# A nanobody against an FCP1 homology domain

The target is an FCP1 homology domain-containing protein from Comamonadaceae. The site addressed here combines a loop near the N-terminus of the sequence, a helix further along with the loop that follows it, and a helix near the C-terminus.

Target sequence: MDTHQQPVWQAYPVQVLFIDFDGVLHPEFCHESQHFMHRDSFEAILRAFPKMDVVISSTWRLKRQLPELKALFSEDVAERVIGLTPLYAELENIPDRLVGYEREAECLAWLQRHDRASQSWLALDDRSWNFRPFNRNVFLLDGHVGLDANAAGGLLARLSQSC

Starting nanobody (VHH): EVQLVESGGGLVQPGGSLRLSCAASGGTSDGYIMGWFRQAPGKEREFVAAIIMGSGITAYADSVKGRFTISADNSKNTAYLQMNSLKPEDTAVYYCAKVGSDGSLDWGQGTLVTVSS

Structure prediction before any mutation:
Amino acid sequence: MDTHQQPVWQAYPVQVLFIDFDGVLHPEFCHESQHFMHRDSFEAILRAFPKMDVVISSTWRLKRQLPELKALFSEDVAERVIGLTPLYAELENIPDRLVGYEREAECLAWLQRHDRASQSWLALDDRSWNFRPFNRNVFLLDGHVGLDANAAGGLLARLSQSC
Amino acid sequence: EVQLVESGGGLVQPGGSLRLSCAASGGTSDGYIMGWFRQAPGKEREFVAAIIMGSGITAYADSVKGRFTISADNSKNTAYLQMNSLKPEDTAVYYCAKVGSDGSLDWGQGTLVTVSS
């Protein structure tokens, strides 16, 4: 009888990762030739956390379906992109404390709909006003650069430390 | 089969330095991320440092920032952990880890670092 547990990079303090694209995977307002310039760094980090699922929160979901958005990633990462957040305008019964915090409300609605509200989650985003002040579930990036080397190191450290 | 060859542990006085090495060989996947975790007696394994091999992006636990430096020699598929200003609380077994390009995770056997007067 095999009682071995496979070791993992770390305990999984984050089970769902919500990702924006603009200001995250590339700088906000960059030329289209620079789109997804940080994809390789993101994918390398994600591969260190094999049980973390990815959900797209980007406005790119307004004009593209999930299969098209998954195709922007390497094949193995694409299989871990499991959904899109719902649109704020289509949400019902938004708690008063979340009114106006559109991205946060979208992320929480996705978690509720998928029976994952008790799971740890993190959002990668460059727009602090979309989340309540002092929200510990957002990793804020500088949208002028996105997930550059400094930010990628910070994210990897954040995900590697069971906080 | 991937093999991680660890070296560099030992006994050192507080304030001293050690350098750990972890060389990856064998198997079917390249190393994308290499790093170290450590486990002190009676504690859970905790993250120490990591490096993304091609790009050189580094990450550190808060407890070691400014004292430890991770680096890589991509031609040797080897990562190094320079540990300076060592403290008794750094005493632990240090485990090298590698995540391959296919997402596979491999661990070394561990090397003991003892910081004691």

All structures and binding effects are predictions from modelled interfaces, not measurements. Residues are numbered sequentially along each chain, not by an antibody scheme. Each design is made from, and compared with, the best one so far, called the parent.

## The hydrophobic face of the CDRs

I33V/I52W/L105F is worth a look, because it is predicted to impair binding severely. In the parent, Ile33 of CDR1 meets target Trp9, Ile52 of CDR2 meets target Ile45, and Leu105 of CDR3 covers target Val8 and Trp9. The variant cannot be placed reliably on the target. The new aromatic rings may crowd the interface, but no mutation can be blamed individually.

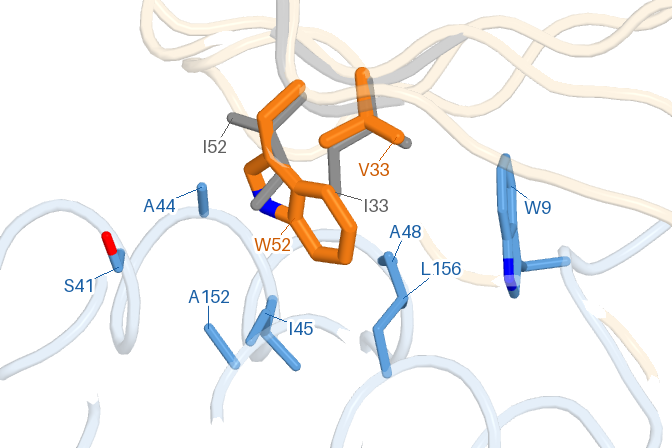
I52W and I33V, overlaid on the parent's pose near target Trp9, Ile45 and Leu156, with old side chains gray, new ones orange and target residues blue. These views use one predicted model apiece and draw its polar contacts as dashes; the discussion ignores those that don't recur across predictions.

For I33M/A59L/L105M, predicted affinity declines steeply from the parent. Binder Ile33 and Leu105 originally flank target Trp9, while Ala59 of CDR2 lies against Gly153, Leu156 and Ala157 of the target's C-terminal helix. No dependable binding mode emerges. Glycine and alanine let a partner approach a helix closely, so leucine may be too large there, although the flexible methionines could also contribute.

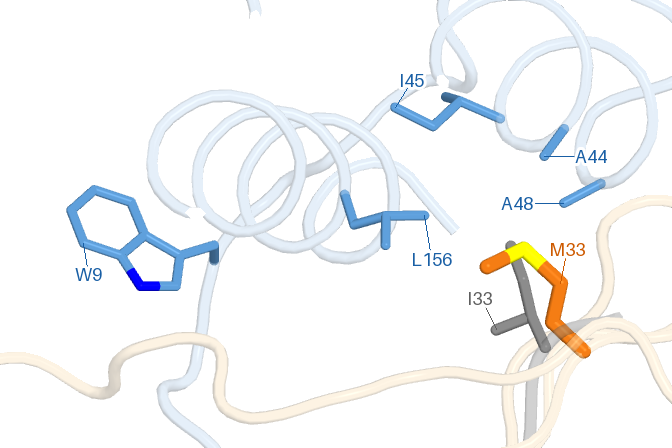
I33M beside target Trp9, Ile45 and Ala48.

Against the target, I57F/A97P/S101L is predicted to perform far worse than the parent. In CDR2, Phe57 keeps target Ala152 and exchanges Ala149 for Ser41. In CDR3, Pro97 still meets target Trp9, but Leu101 only grazes target Pro50 and lacks the backbone hydrogen bond that Ser101 makes to target Arg47. Binder Ala50 also loses target Trp9. Gains elsewhere, including a backbone hydrogen bond between binder Asp102 and target Lys51, apparently do not compensate.

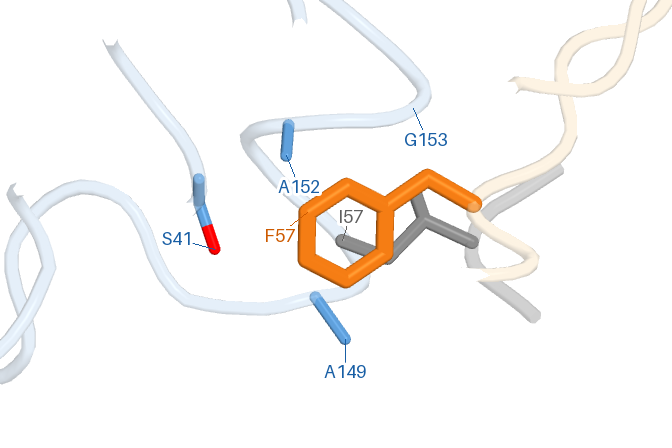
I57F beside target Ser41, Ala149 and Ala152.

T58Q/A59S/V99W is, as modelled, probably a much worse binder. The parent's Thr58 brushes target Gly153, its Ala59 sits against the same helix, and its Val99, in CDR3, touches target Trp9 and Ala48. The variant's position is too uncertain for new contacts to be read. A bulky indole at 99 or a poorly satisfied hydroxyl at 59 could be responsible.

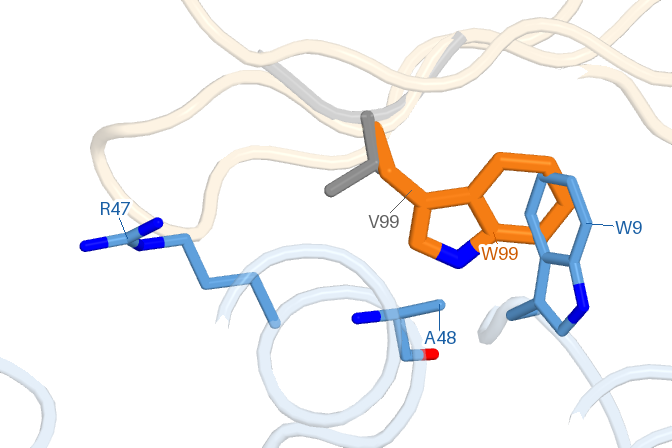
V99W, overlaid on the parent's pose near target Trp9, Arg47 and Ala48.

## CDR3 and the contact with the Ile45 helix

S101R merits attention, because it is predicted to improve binding. Binder Ser101 makes a backbone hydrogen bond to target Arg47, whereas Arg101 brings a like charge close to that residue, which is normally unfavorable. The local contacts therefore do not explain the gain. A small shift of the whole binder might: its Ile33 gains target Ala48 and its framework Phe47 gains target Gln161, although its Trp107 loses target Val8. This design becomes the parent.

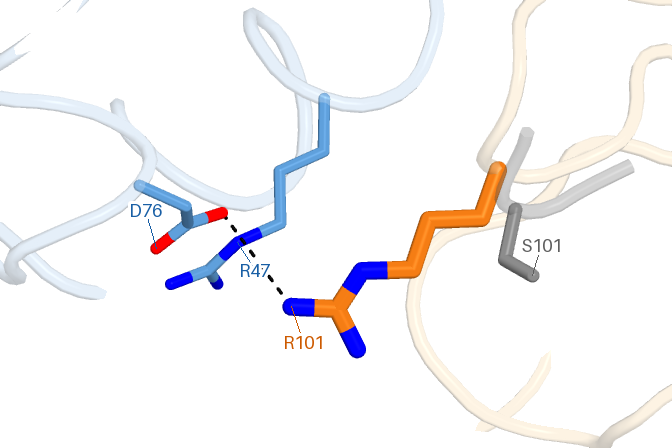
S101R near target Arg47 and Asp76, with the old binder overlaid on the new pose.

With I52Y, computed affinity falls far below the parent's. Binder Ile52 now nestles among target Ala44, Ile45 and Leu156, where the helices meet, and the tyrosine variant finds no convincing placement. Because the mutation stands alone, it suggests that this recess cannot take a large aromatic ring, consistent with the earlier design containing I52W.

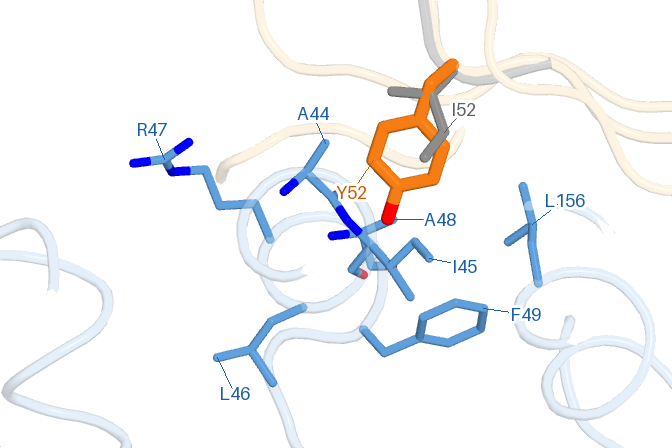
I52Y, overlaid on the parent's pose among target Ala44, Ile45, Ala48 and Leu156.

The L105I variant is expected to perform on par with the parent. Binder Leu105 rests against target Val8 and Trp9, while Ile105 only skims target Trp9 and Ala48. Close hydrophobic packing at this CDR3 position thus seems dispensable. The mutation is not carried forward.

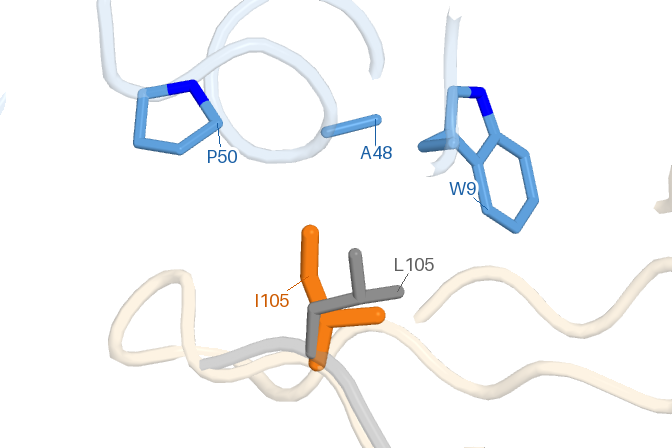
L105I near target Trp9, Ala48 and Pro50, with the old binder overlaid on the new pose.

A97F/K98L/V99I is predicted to be a much poorer binder. In the parent's CDR3, Ala97 and Val99 both lie against target Trp9, which Lys98 scarcely reaches. The variant yields no trustworthy complex. Phenylalanine at 97 may occupy room that the target's indole needs, though its effect is not isolated.

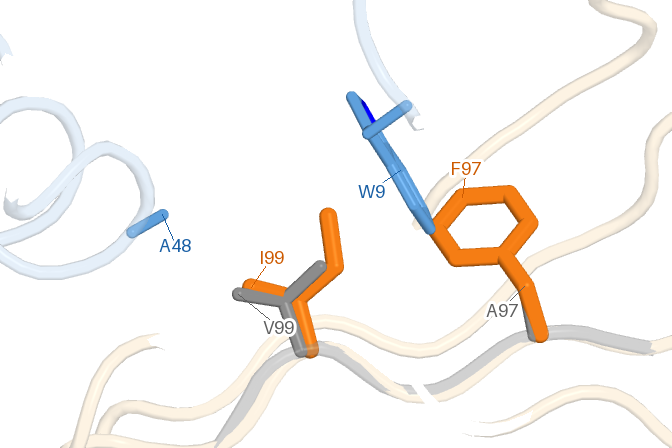
V99I and A97F, overlaid on the parent's pose near target Trp9 and Ala48.

## CDR2 and its neighbors

A50L/I57Y/T58S is of interest, because it is predicted to weaken binding greatly. Along the parent's CDR2, Ala50 meets target Trp9, Ile57 spans target Ser41 and Ala152, and Thr58 lightly touches target Gly153. The variant has no well-defined orientation. Enlarging both 50 and 57 plausibly holds this face away from the target.

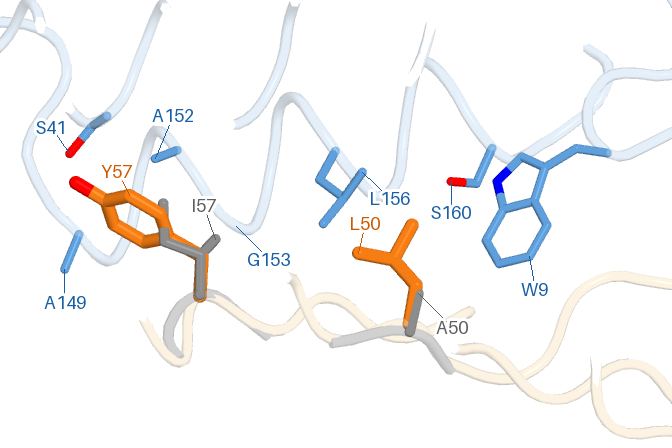
I57Y and A50L, overlaid on the parent's pose near target Trp9, Ser41, Ala152 and Leu156.

For A50P, predicted affinity declines from the parent. Binder Pro50 keeps the alanine's contact with target Trp9 and adds Leu156. Binder Ile52 and Ile57 also gain hydrophobic contacts, while Leu105 loses target Val8. These changes do not readily explain the decline. Proline lacks an amide hydrogen and may disturb the binder's strand, a cost that extra contacts need not repay.

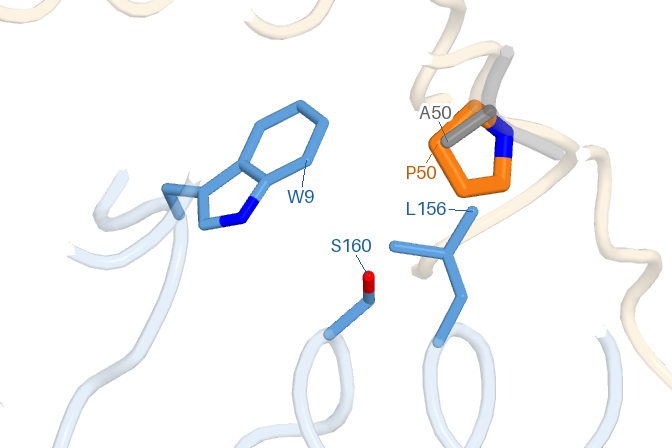
A50P beside target Trp9, Leu156 and Ser160.

Against the target, I33Y/A59W/V99Y is computed to fare far worse than the parent. Before mutation, binder Ile33 touches target Trp9 and Ala48, Val99 touches target Trp9, and Ala59 touches target Leu156 and Ala157. Afterwards, no reliable arrangement is found. Each mutation puts a large ring where a smaller side chain already reaches the target, so overfilling is a reasonable inference.

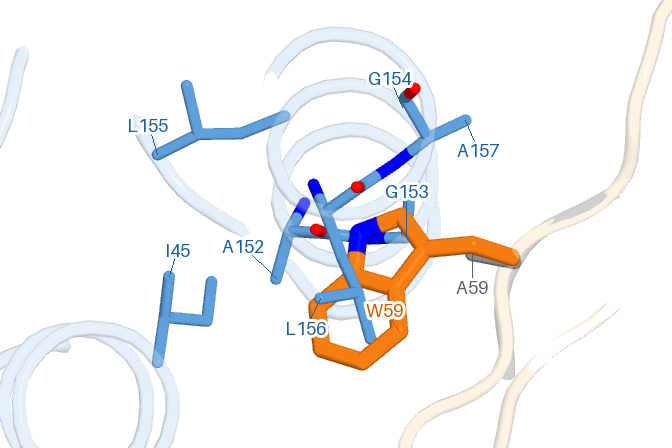
A59W, overlaid on the parent's pose near target Gly153, Leu156 and Ala157.

I57V/L105K is probably a worse binder, by prediction. Shortening binder Ile57 to valine keeps target Ala152 but gives up Ser41. Binder Lys105 keeps target Trp9 but gives up Val8. Since L105I loosens packing without evident cost, the shorter side chain at 57 or the new charge at 105 seems the likelier cause. The parent still carries only S101R.

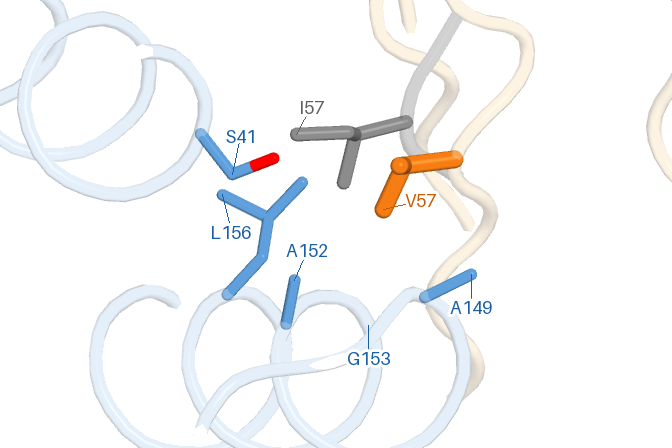
I57V beside target Ser41, Ala152 and Leu156.

## The rim around target Trp9 and the C-terminal helix

I33P/G103E/L105T deserves a look, because it is predicted to strengthen binding. Binder Pro33 preserves the isoleucine's contacts with target Trp9 and Ala48. In CDR3, Glu103 lies against target Pro50 and Lys51, where glycine hardly reaches the proline, and its charge may suit the lysine. Thr105 retains target Val8 and Trp9 and adds a hydrogen bond to the Trp9 backbone.

Elsewhere, binder Ile52 trades target Ala44 for Ala48, and Ile57 gains target Ile45 and Leu156. Polar contacts added to preserved packing may underlie the gain, but the credit cannot be divided. All three mutations pass into the new parent.

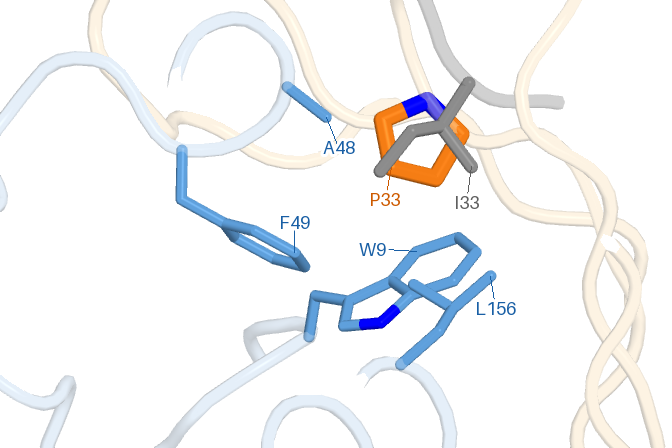
I33P beside target Trp9, Ala48, Phe49 and Leu156.

With A59T, predicted affinity drops sharply from the parent. Binder Thr59 keeps the alanine's contacts with target Leu156 and Ala157, and it also touches target Gly153 and hydrogen bonds to its backbone. Binder Tyr32 gains target Pro50. However, framework Phe47 loses target Ala157, Ser160 and Gln161. The branched side chain may lever the helix away from the framework, so that a local hydrogen bond comes at the price of a wider patch.

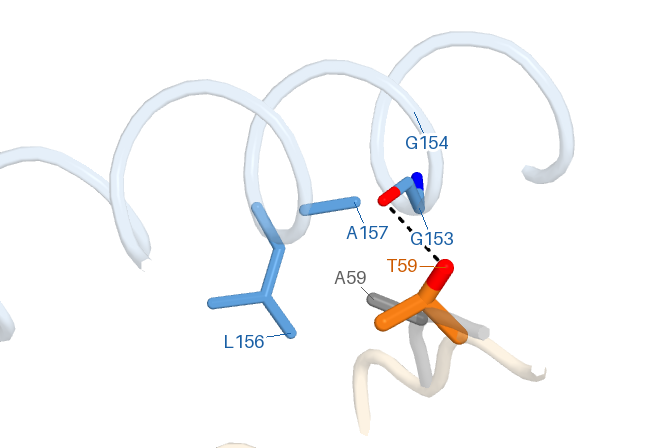
A59T against target Gly153, Leu156 and Ala157.

The G31D/V99K variant is predicted to perform better than the parent. In CDR1, Asp31 makes only glancing contact with target Ala44, Arg47 and Ala48, as glycine does. Binder Val99 meets only target Trp9, whereas Lys99 also reaches target Phe49 and hydrogen bonds to the backbone of Ala48. Lysine can lay its methylene groups along a ring while offering its amine to a carbonyl.

Binder Tyr32 gains target Ala48 and Pro50, while Ile52, Glu103 and Thr105 lose packing against target Ile45, Pro50 and Trp9, respectively. The contacts point to Lys99, but attraction between Asp31 and target Arg47 cannot be excluded. Both mutations are kept.

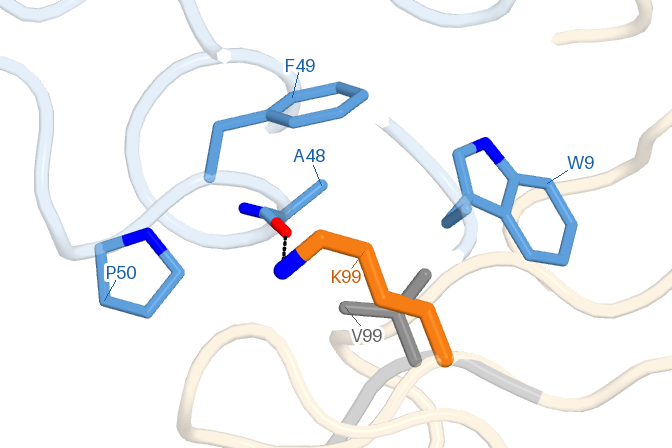
V99K beside target Trp9, Ala48 and Phe49.

K98L is, as modelled, probably a neutral change. This CDR3 residue has only marginal contact with target Trp9, whether lysine or leucine. Binder Asp31 gains target Arg47 and Ile52 regains target Ile45, without evident benefit. The parent keeps Lys98. The result also hints that the loss with A97F/K98L/V99I comes from the other mutations, although that design has a different parent.

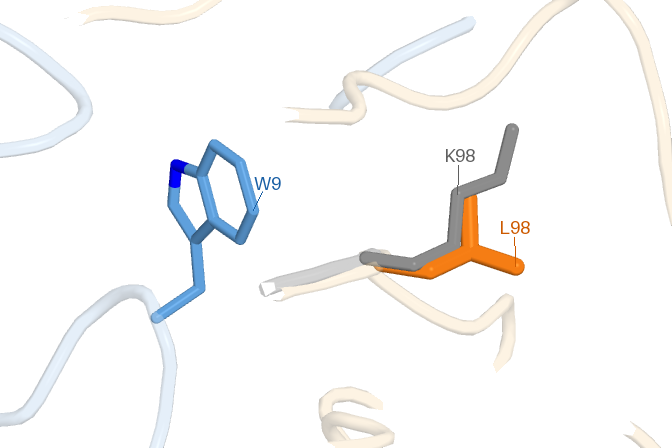
K98L near target Trp9.

## The assembled interface

The best design overall carries G31D/I33P/V99K/S101R/G103E/L105T. It is predicted to bind far better than the starting nanobody, and its interface is modelled with confidence.

Final sequence: EVQLVESGGGLVQPGGSLRLSCAASGGTSDDYPMGWFRQAPGKEREFVAAIIMGSGITAYADSVKGRFTISADNSKNTAYLQMNSLKPEDTAVYYCAKKGRDESTDWGQGTLVTVSS

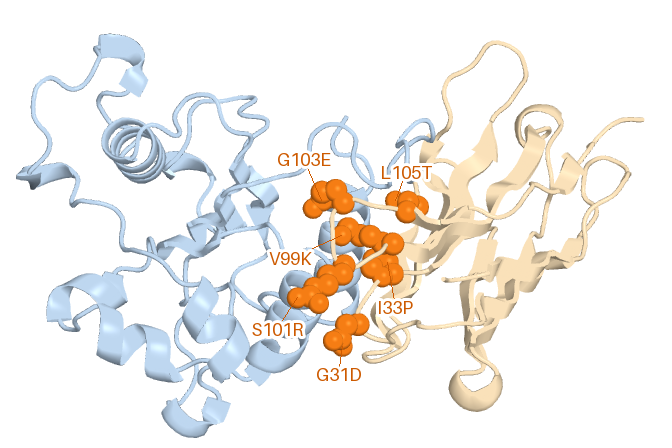
The whole final complex, with the target pale blue, the binder pale orange and side chains that differ from the start as orange spheres.

## What this target wants from a binder

The predictions favor a close enclosure of target Trp9, built from compact binder residues Pro33, Ala50 and Ala97, framework Phe37 and the slender chain of Lys99. Framework Arg45 and Trp107 hold nearby target Pro7. Against the target helices, the favored arrangement is isoleucine at 52 and 57 and alanine at 59, all touching target Leu156, with framework Phe47 covering target Ala157, Ser160 and Gln161.

At the rim, the favored designs have side chains that combine packing with polar chemistry. Binder Lys99 and Thr105 hydrogen bond to the target backbone, and Glu103 lies against target Lys51, though each arrives with other mutations. Arginine at 101 is favored on its own, for unclear reasons.

The predictions argue against adding bulk to the core. Every design that introduces an aromatic residue is predicted to bind far worse, although only I52Y tests this alone. Threonine at 59 and proline at 50 are also best avoided: both add local contacts, yet both lower predicted affinity.